# Reading the interface of a minibinder and a C-type cytochrome

The binder covers a largely helical surface of a C-type cytochrome from Betaproteobacteria. Prolines and aromatic side chains form a nonpolar patch there, bordered by charged residues and polar loops.

Target sequence: MKFAMFAAGACGLVFTGVQAEEEAKAGIDIRRYPANTPRIEKDEALKLKGNWRTGQKYYAAYCEPCHLSSGAGNRDGSIAQLAGQHQTVLIKQLADIRSGVRYNPTMYPFARKLPGPQAVADVAAYVGTLCFPLDSGKYQGADAARQVAEGKQLYEYKCAKCHQPSGEGSKDALYPVLAGQHYKYLLRQMTEVRDGKRNDVPGEMFEAIKSYDDAQLVAVAAYQASLKTPRSLMCRTPTDKARM

Starting binder, 67 residues in three helices: SMTEEEAEKELDQLMKQAREFVKQGNKELYHRVLILALQLAESRDDPEMGDRIADEFFEIKKEAEEQ

In silico complex, binder last:
């Protein structure tokens, strides 16, 4: 079977291993984080097999106080939903915070408690066992239908090639699930990428949204949050109370 | 904006609330106070305060588990 080279560079798949490893330049001073882990931890952790039972202990100690036992976070968008996210994306994002590539002073002091790349893989494996919550934060304005319709057009034009029409992203390309994430979290993350406060994303994502004004980001975030949870990620039985 | 002295006073109040909520067994409000304290540290761009907050909350949780 002949496989053509990944000439479709719009998603950035061909470039992820070489150019995405540049030092963070904008919006972060790595000297303020003197115990940052090496940037290679992401690659090490992605190769490891996570132990979800060990990960459960790490999650309870370092993640649950903010992300809750369900992995639902906070629907006001201050704390991201983790349940239903690709395990590979969780590993990448956690390692990026630990290395200072992704600026997150709220999460950094908890993330750095994990003792190494195996613990990163373990906690990601545990989160992979959590059911996708059904009750995420939505756009609440009276114009919600208009925002979602405008956001759909923007999403299909610039975002869907990488994040899929369904919003389910790609575990192999490290593109997060966007469907059913909290609206205010999505808005904040895209705003931070556009404004240079967050530079742990492929250059294609920055290029896609760098020219969006605030209203366009609101519309795109409203649409993303309105996407139904992909069927493959839904739990049939809510277990949050059973685990208490 | 808020001075360093004012921020430390606010942090002290939040930590007192956290200990009270733990005594009441109110896990939800204990976690909400944690988030508020960390947001205070973030608003001041003070990662050392963030580390102190995390360490103190782990100690409060440990003390509660030993009861």
């Amino acid at each position: 079977m002949k496989f053509a080279m990944f000439a479709a560079g719009a998603c950035g798949l061909v470039f992820t291993g070489v150019q995405a490893e540049e030092e963070a330049k904008a919006g972060i001073d790595i000297r303020r984080y003197p115990a940052n882990t090496p940037r290679i931890e992401k690659d090490e952790a992605l190769k490891l097999k996570g132990n979800w039972r060990t990960g459960q202990k790490y999650y309870a100690a370092y993640c649950e106080p903010c992300h809750l036992s369900s992995g639902a976070g906070n629907r006001d968008g201050s704390i991201a939903q983790l349940a239903g996210q690709h395990q590979t994306v969780l590993i990448k994002q956690l390692a990026d915070i630990r290395s200072g590539v992704r600026y997150n002073p709220t999460m950094y002091p908890f993330a750095r408690k994990l003792p190494g790349p195996q613990a990163v893989a373990d906690v990601a494996a545990y989160v992979g066992t959590l059911c996708f919550p059904l009750d995420s934060g939505k756009y609440q304005g009276a114009d919600a239908a208009r925002q979602v319709a405008e956001g759909k057009q923007l999403y299909e034009y610039k975002c869907a090639k990488c994040h899929q029409p369904s919003g389910e992203g790609s575990k192999d390309a490290l593109y997060p699930v966007l469907a059913g994430q909290h609206y205010k979290y999505l808005l904040r993350q895209m705003t931070e990428v556009r404004d240079g406060k967050r530079n742990d994303v492929p250059g294609e994502m920055f290029e896609a949204i760098k020219s969006y004004d605030d209203a366009q980001l609101v519309a795109v975030a409203a649409y993303q949050a309105s996407l139904k949870t992909p069927r493959s990620l839904m739990c049939r039985t809510p277990t949050d109370k059973a685990r208490m | 904006s808020m001075t360093e002295e004012e921020a430390e006073k606010e942090l002290d109040q939040l930590m007192k609330q956290a200990r009270e909520f733990v005594k009441q067994g109110n896990k939800e409000l204990y976690h909400r106070v944690l988030i508020l304290a960390l947001q205070l540290a973030e608003s001041r761009d003070d990662p050392e305060m963030g580390d102190r907050i995390a360490d103190e909350f782990f100690e409060i949780k440990k003390e509660a588990e030993e009861q």

Binder helices 2 and 3 lie across target P65, T106, P109 and F110, with target R32, R112 and K113 nearby. All structures and outcomes here are computed, and none has been checked by experiment. Each step mutates the running best and is compared with it, and mutations carry forward only when the design ranks better.

## The nonpolar patch

How does the starting design fare with H31Y/A54L/F58R? It ranks far worse. Originally, binder H31 on helix 2 hydrogen-bonds to the backbone of target P65. On helix 3, A54 meets target P109 and F110, and F58 meets target Y62, F110 and K113. The variant has no reliable pose, and this step cannot apportion blame among its mutations.

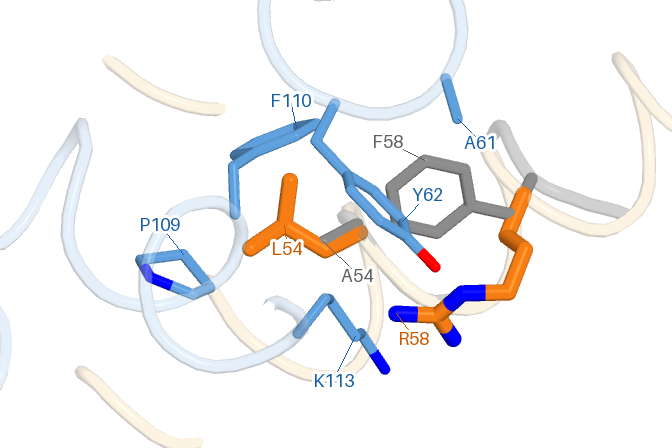
F58R and A54L are laid onto the earlier pose near target Y62, P109 and F110, with old side chains gray, new ones orange and target residues blue. Throughout, dashed lines are the polar contacts of just the one model drawn; the discussion ignores those that don't recur across predictions.

What does A54L do alone? It brings a predicted loss. Alanine's methyl group rests against target P109 and F110, whereas with leucine the binder's placement becomes uncertain. There is probably too little room for the larger side chain.

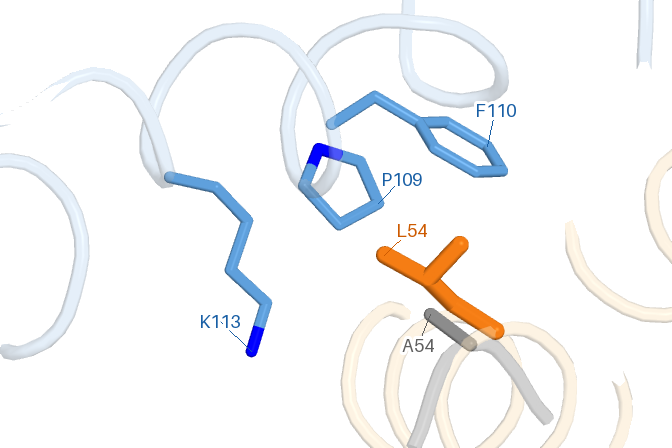
A54L is shown with target P109, F110 and K113.

What follows from L38A, on helix 2? Predicted binding is much weaker. The leucine lies against target T106 and F110, and the alanine variant cannot be placed with confidence. Shortening the side chain plausibly leaves a gap in the nonpolar packing.

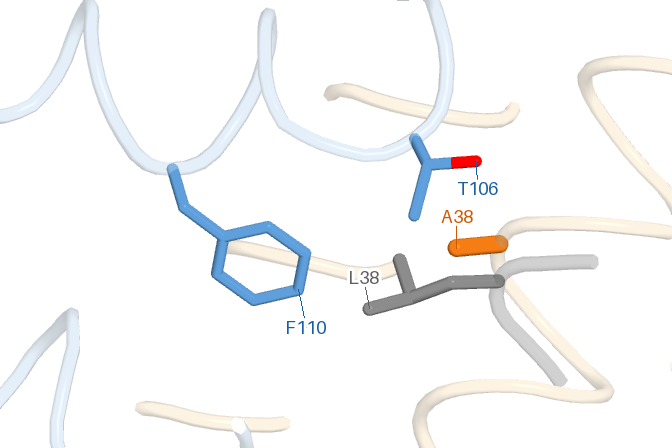
L38A appears beside target T106 and F110.

## The rim and the supporting helix

How does D46E, in the loop before helix 3, compare? The ranking is essentially unchanged. Aspartate only grazes target R32, and glutamate, longer but equally charged, finds no lasting partner. The starting design remains the running best.

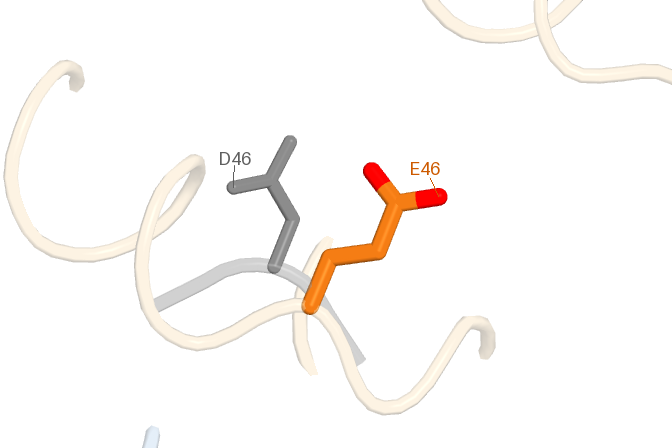
D46E is shown with no target residue close enough to draw.

What happens with K61R, on helix 3? The design ranks better and becomes the running best. Lysine hydrogen-bonds to the backbone of target A60, while arginine bonds to the backbone of target A61 and also rests against that residue. Its broad, flat tip may suit this spot by combining hydrogen bonding with packing. Meanwhile, binder E42 loses contact with target P105, and binder D45 loses its salt bridge to target R32.

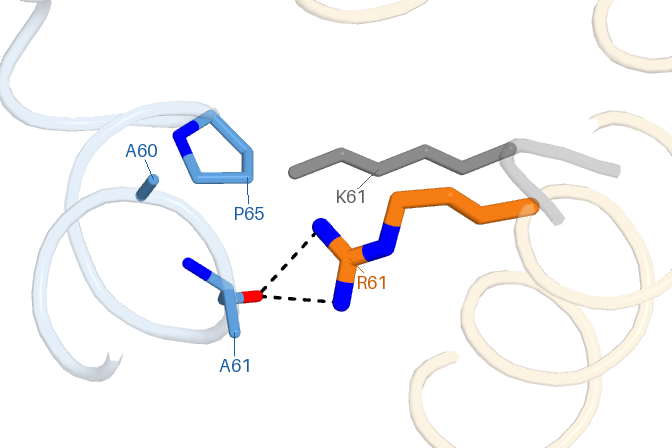
Binder K61R is drawn with target A60, A61 and P65.

What is the effect of L11V, on helix 1? It gives a predicted gain and is kept. Neither side chain touches the target consistently, although binder D55 gains a salt bridge to target R112. The smaller valine might adjust how the helices sit together, but direct contacts do not explain the result.

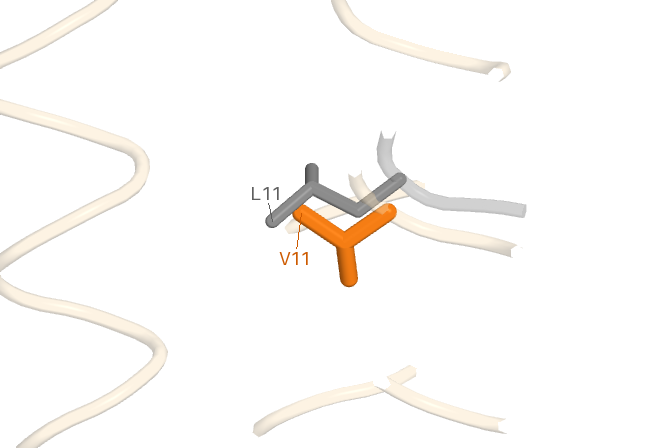
L11V appears without any target residue in drawing range.

## Around target P109 and F110

Where does L38I rank? It ranks far worse than the running best. Leucine's contacts with target T106 and F110 give way to an uncertain pose. Isoleucine is the same size but branches nearer the backbone, which suggests that shape matters here as well as nonpolar character.

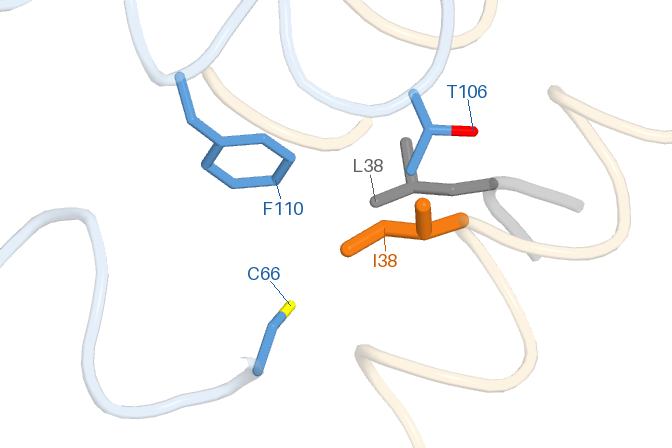
L38I is shown near target C66, T106 and F110.

What comes of F57V, on helix 3? Predicted binding stays about level, so F57 remains. Valine meets target P65 and F110 just as phenylalanine does, suggesting that the ring is dispensable. Elsewhere, binder H31 shifts from target P65 to C66, L68 and N74, while binder L34 and D55 lose touch with target F110 and R112, respectively.

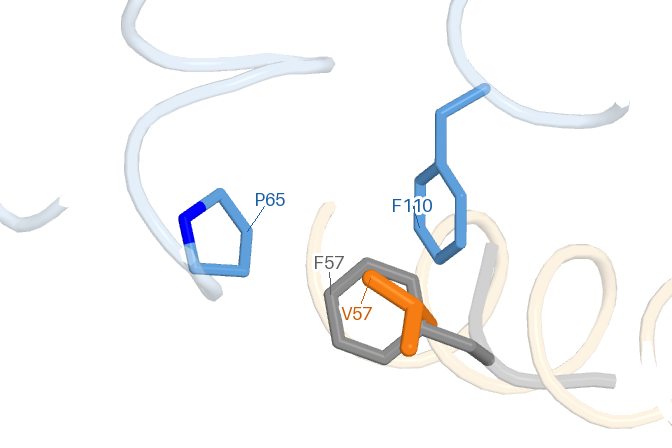
F57V sits beside target P65 and F110.

How does the design respond to D51Q, also on helix 3? Predicted binding is stronger, and the mutation carries forward. Aspartate's salt bridge to target R112 is replaced by glutamine packing against target P109, and binder P47 gains contact with target P105. Binder D55 loses its salt bridges to target R112 and K113, and binder E42 its hydrogen bond to target T106. Covering the prolines may be worth more than those polar links.

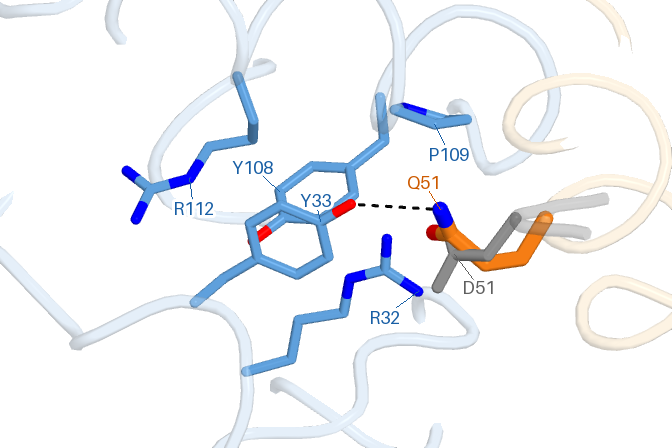
D51Q is drawn with target residues including Y108, P109 and R112.

What does L34Y do on helix 2? It causes a large predicted loss. Leucine touches target F110, but the tyrosine variant has no dependable pose. A bulky ring with a polar hydroxyl may fit poorly in this nonpolar spot.

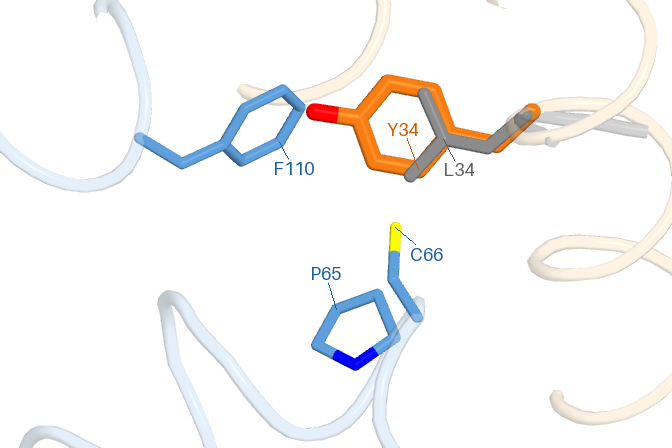
L34Y is laid onto the earlier pose near target P65, C66 and F110.

How does F58Y fare? It ranks far worse. Phenylalanine nestles among target Y62, F110 and K113, and adding just a hydroxyl leaves the binder's position unresolved. The site may lack either room or a hydrogen-bond partner for that group.

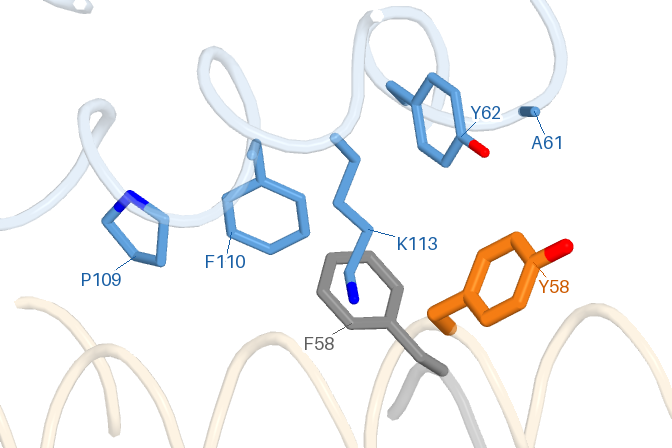
F58Y appears with target residues including Y62, F110 and K113.

What results from A54K? Predicted binding is far weaker. Alanine's fit against target P109 and F110 is exchanged for an unreliable pose. Lysine probably crowds the site as leucine would, while also bringing a charge to a nonpolar surface.

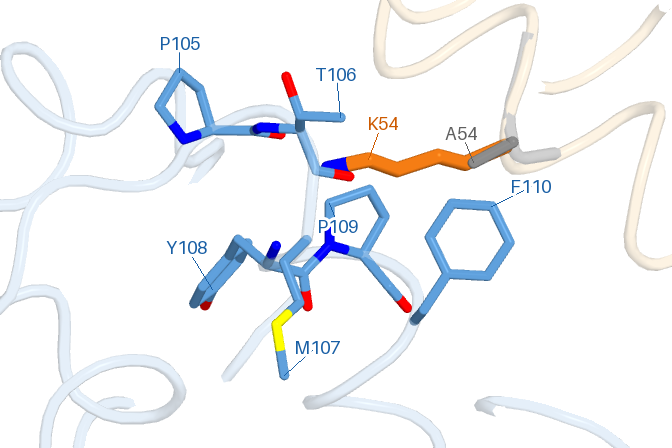
A54K is overlaid on the earlier pose beside target residues P105 through F110.

And what of A54R? The predicted loss is again large, and the binder cannot be placed reliably. Like lysine, arginine is long and charged, and it seems ill suited to the small space alanine fills against target P109 and F110.

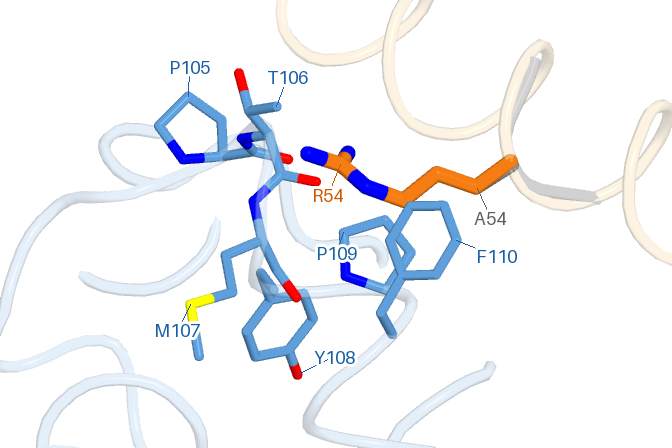
A54R is overlaid on the earlier pose beside target residues P105 through F110.

How does L38F compare with the running best? It ranks much worse. Phenylalanine still meets target T106 and F110, and binder E42 regains its hydrogen bond to target T106, but binder L34 loses contact with target F110. The ring may disturb its neighbor's packing, so keeping the same partners need not mean keeping the fit.

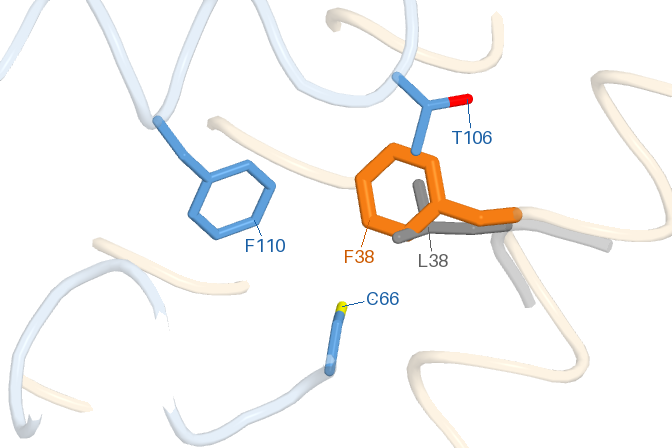
L38F is shown with target C66, T106 and F110.

What happens with F58A? A large predicted loss follows. Without the ring that lies against target Y62, F110 and K113, no trustworthy pose emerges. A methyl group is presumably too short to span that surface.

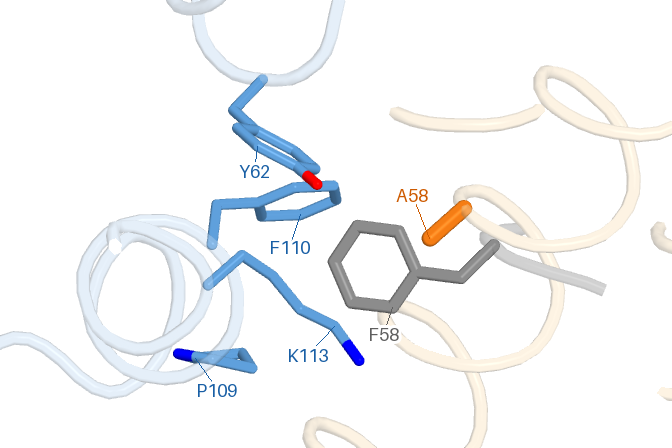
F58A is drawn near target Y62, P109, F110 and K113.

Where does L34F land? It ranks worse. Both side chains touch target F110, so the contacts alone do not explain the drop. Together with the larger loss for tyrosine, it suggests that a ring is awkward here and a hydroxyl adds to the cost.

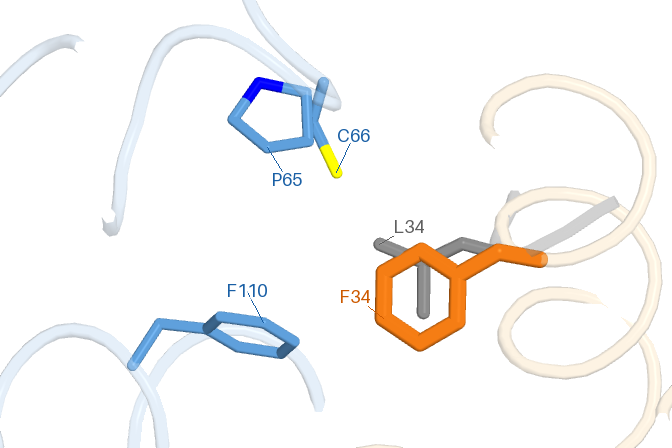
L34F appears beside target P65, C66 and F110.

What is the effect of F58W? Predicted binding is much weaker. Tryptophan keeps phenylalanine's partners, target Y62, F110 and K113, leaving no obvious cause among the contacts. Since alanine and tyrosine also lose heavily, the site seems closely matched to phenylalanine's size and nonpolar ring.

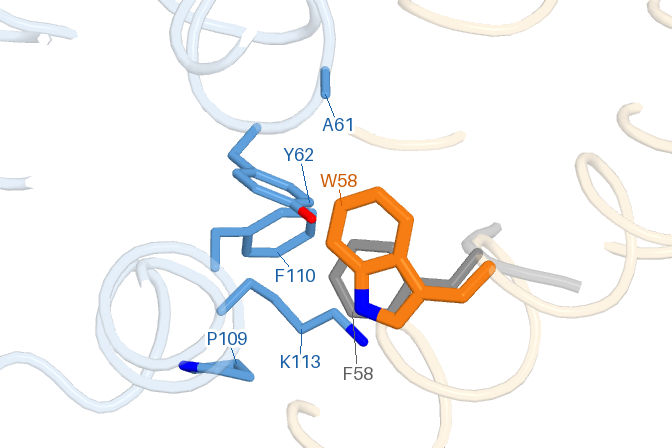
F58W is shown with target residues including Y62, F110 and K113.

## Helix 1 and the target loop around D76

How does K16A/A18L/Q39K fare? It yields a predicted gain, and all three mutations are kept. On helix 2, Q39 only brushes target S78, whereas K39 hydrogen-bonds to it and forms a salt bridge with target D76. Binder E42 also regains its hydrogen bond to target T106, and binder P47 gains contact with target R32. Positions 16 and 18 on helix 1 have no steady target partner before or after. The new charge pair is a plausible cause, but no variant isolates it.

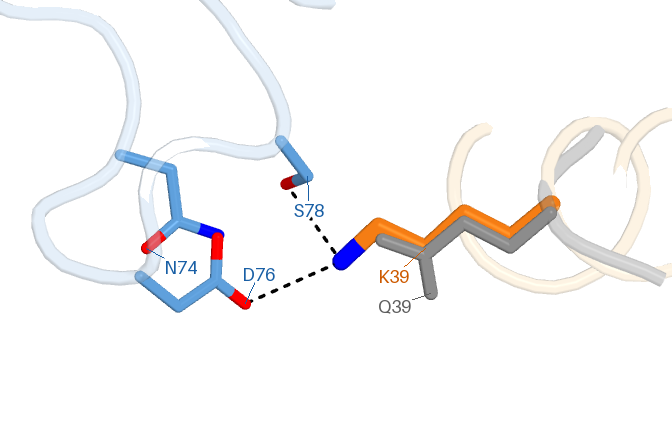
Q39K is drawn with target N74, D76 and S78.

## The whole interface

The overall best design carries L11V/K16A/A18L/Q39K/D51Q/K61R. It ranks far better than the start, and its interface is predicted with confidence.

Final sequence: SMTEEEAEKEVDQLMAQLREFVKQGNKELYHRVLILALKLAESRDDPEMGQRIADEFFEIRKEAEEQ

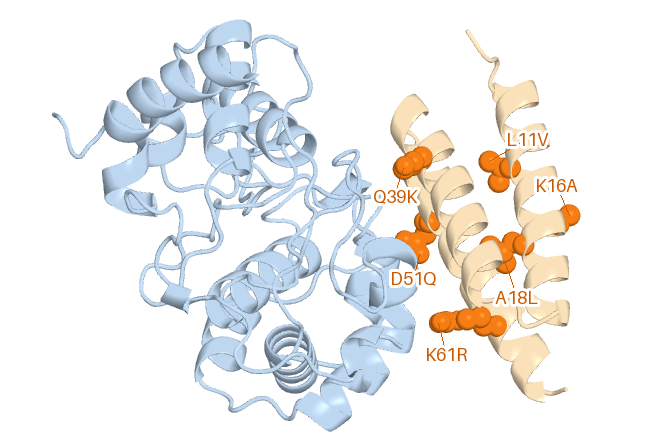
The final complex shows the target in pale blue and the binder in pale orange, with side chains that differ from the start as orange spheres.

The predictions favor a closely fitted nonpolar group around target F110: leucines at binder positions 34 and 38, a small alanine at 54 and phenylalanine at 58. Every replacement tried at these positions ranks worse. Binder position 57 is more forgiving, accepting valine or phenylalanine.

Around that center, the predictions favor binder R61 against target A61 and a neutral binder Q51 against target P109. Binder K39 facing target D76 and S78 is favored as part of its combined step, and binder V11 helps without a steady target contact. Salt bridges alone are a poor guide, since some predicted gains come with their loss.

The changes to avoid are long or charged side chains at binder position 54, aromatic rings at 34 or 38, and trimming 38 or 58 to alanine. Even the conservative L38I and F58Y bring large predicted losses, so this target appears to want precise shapes at the center while allowing more freedom at the rim.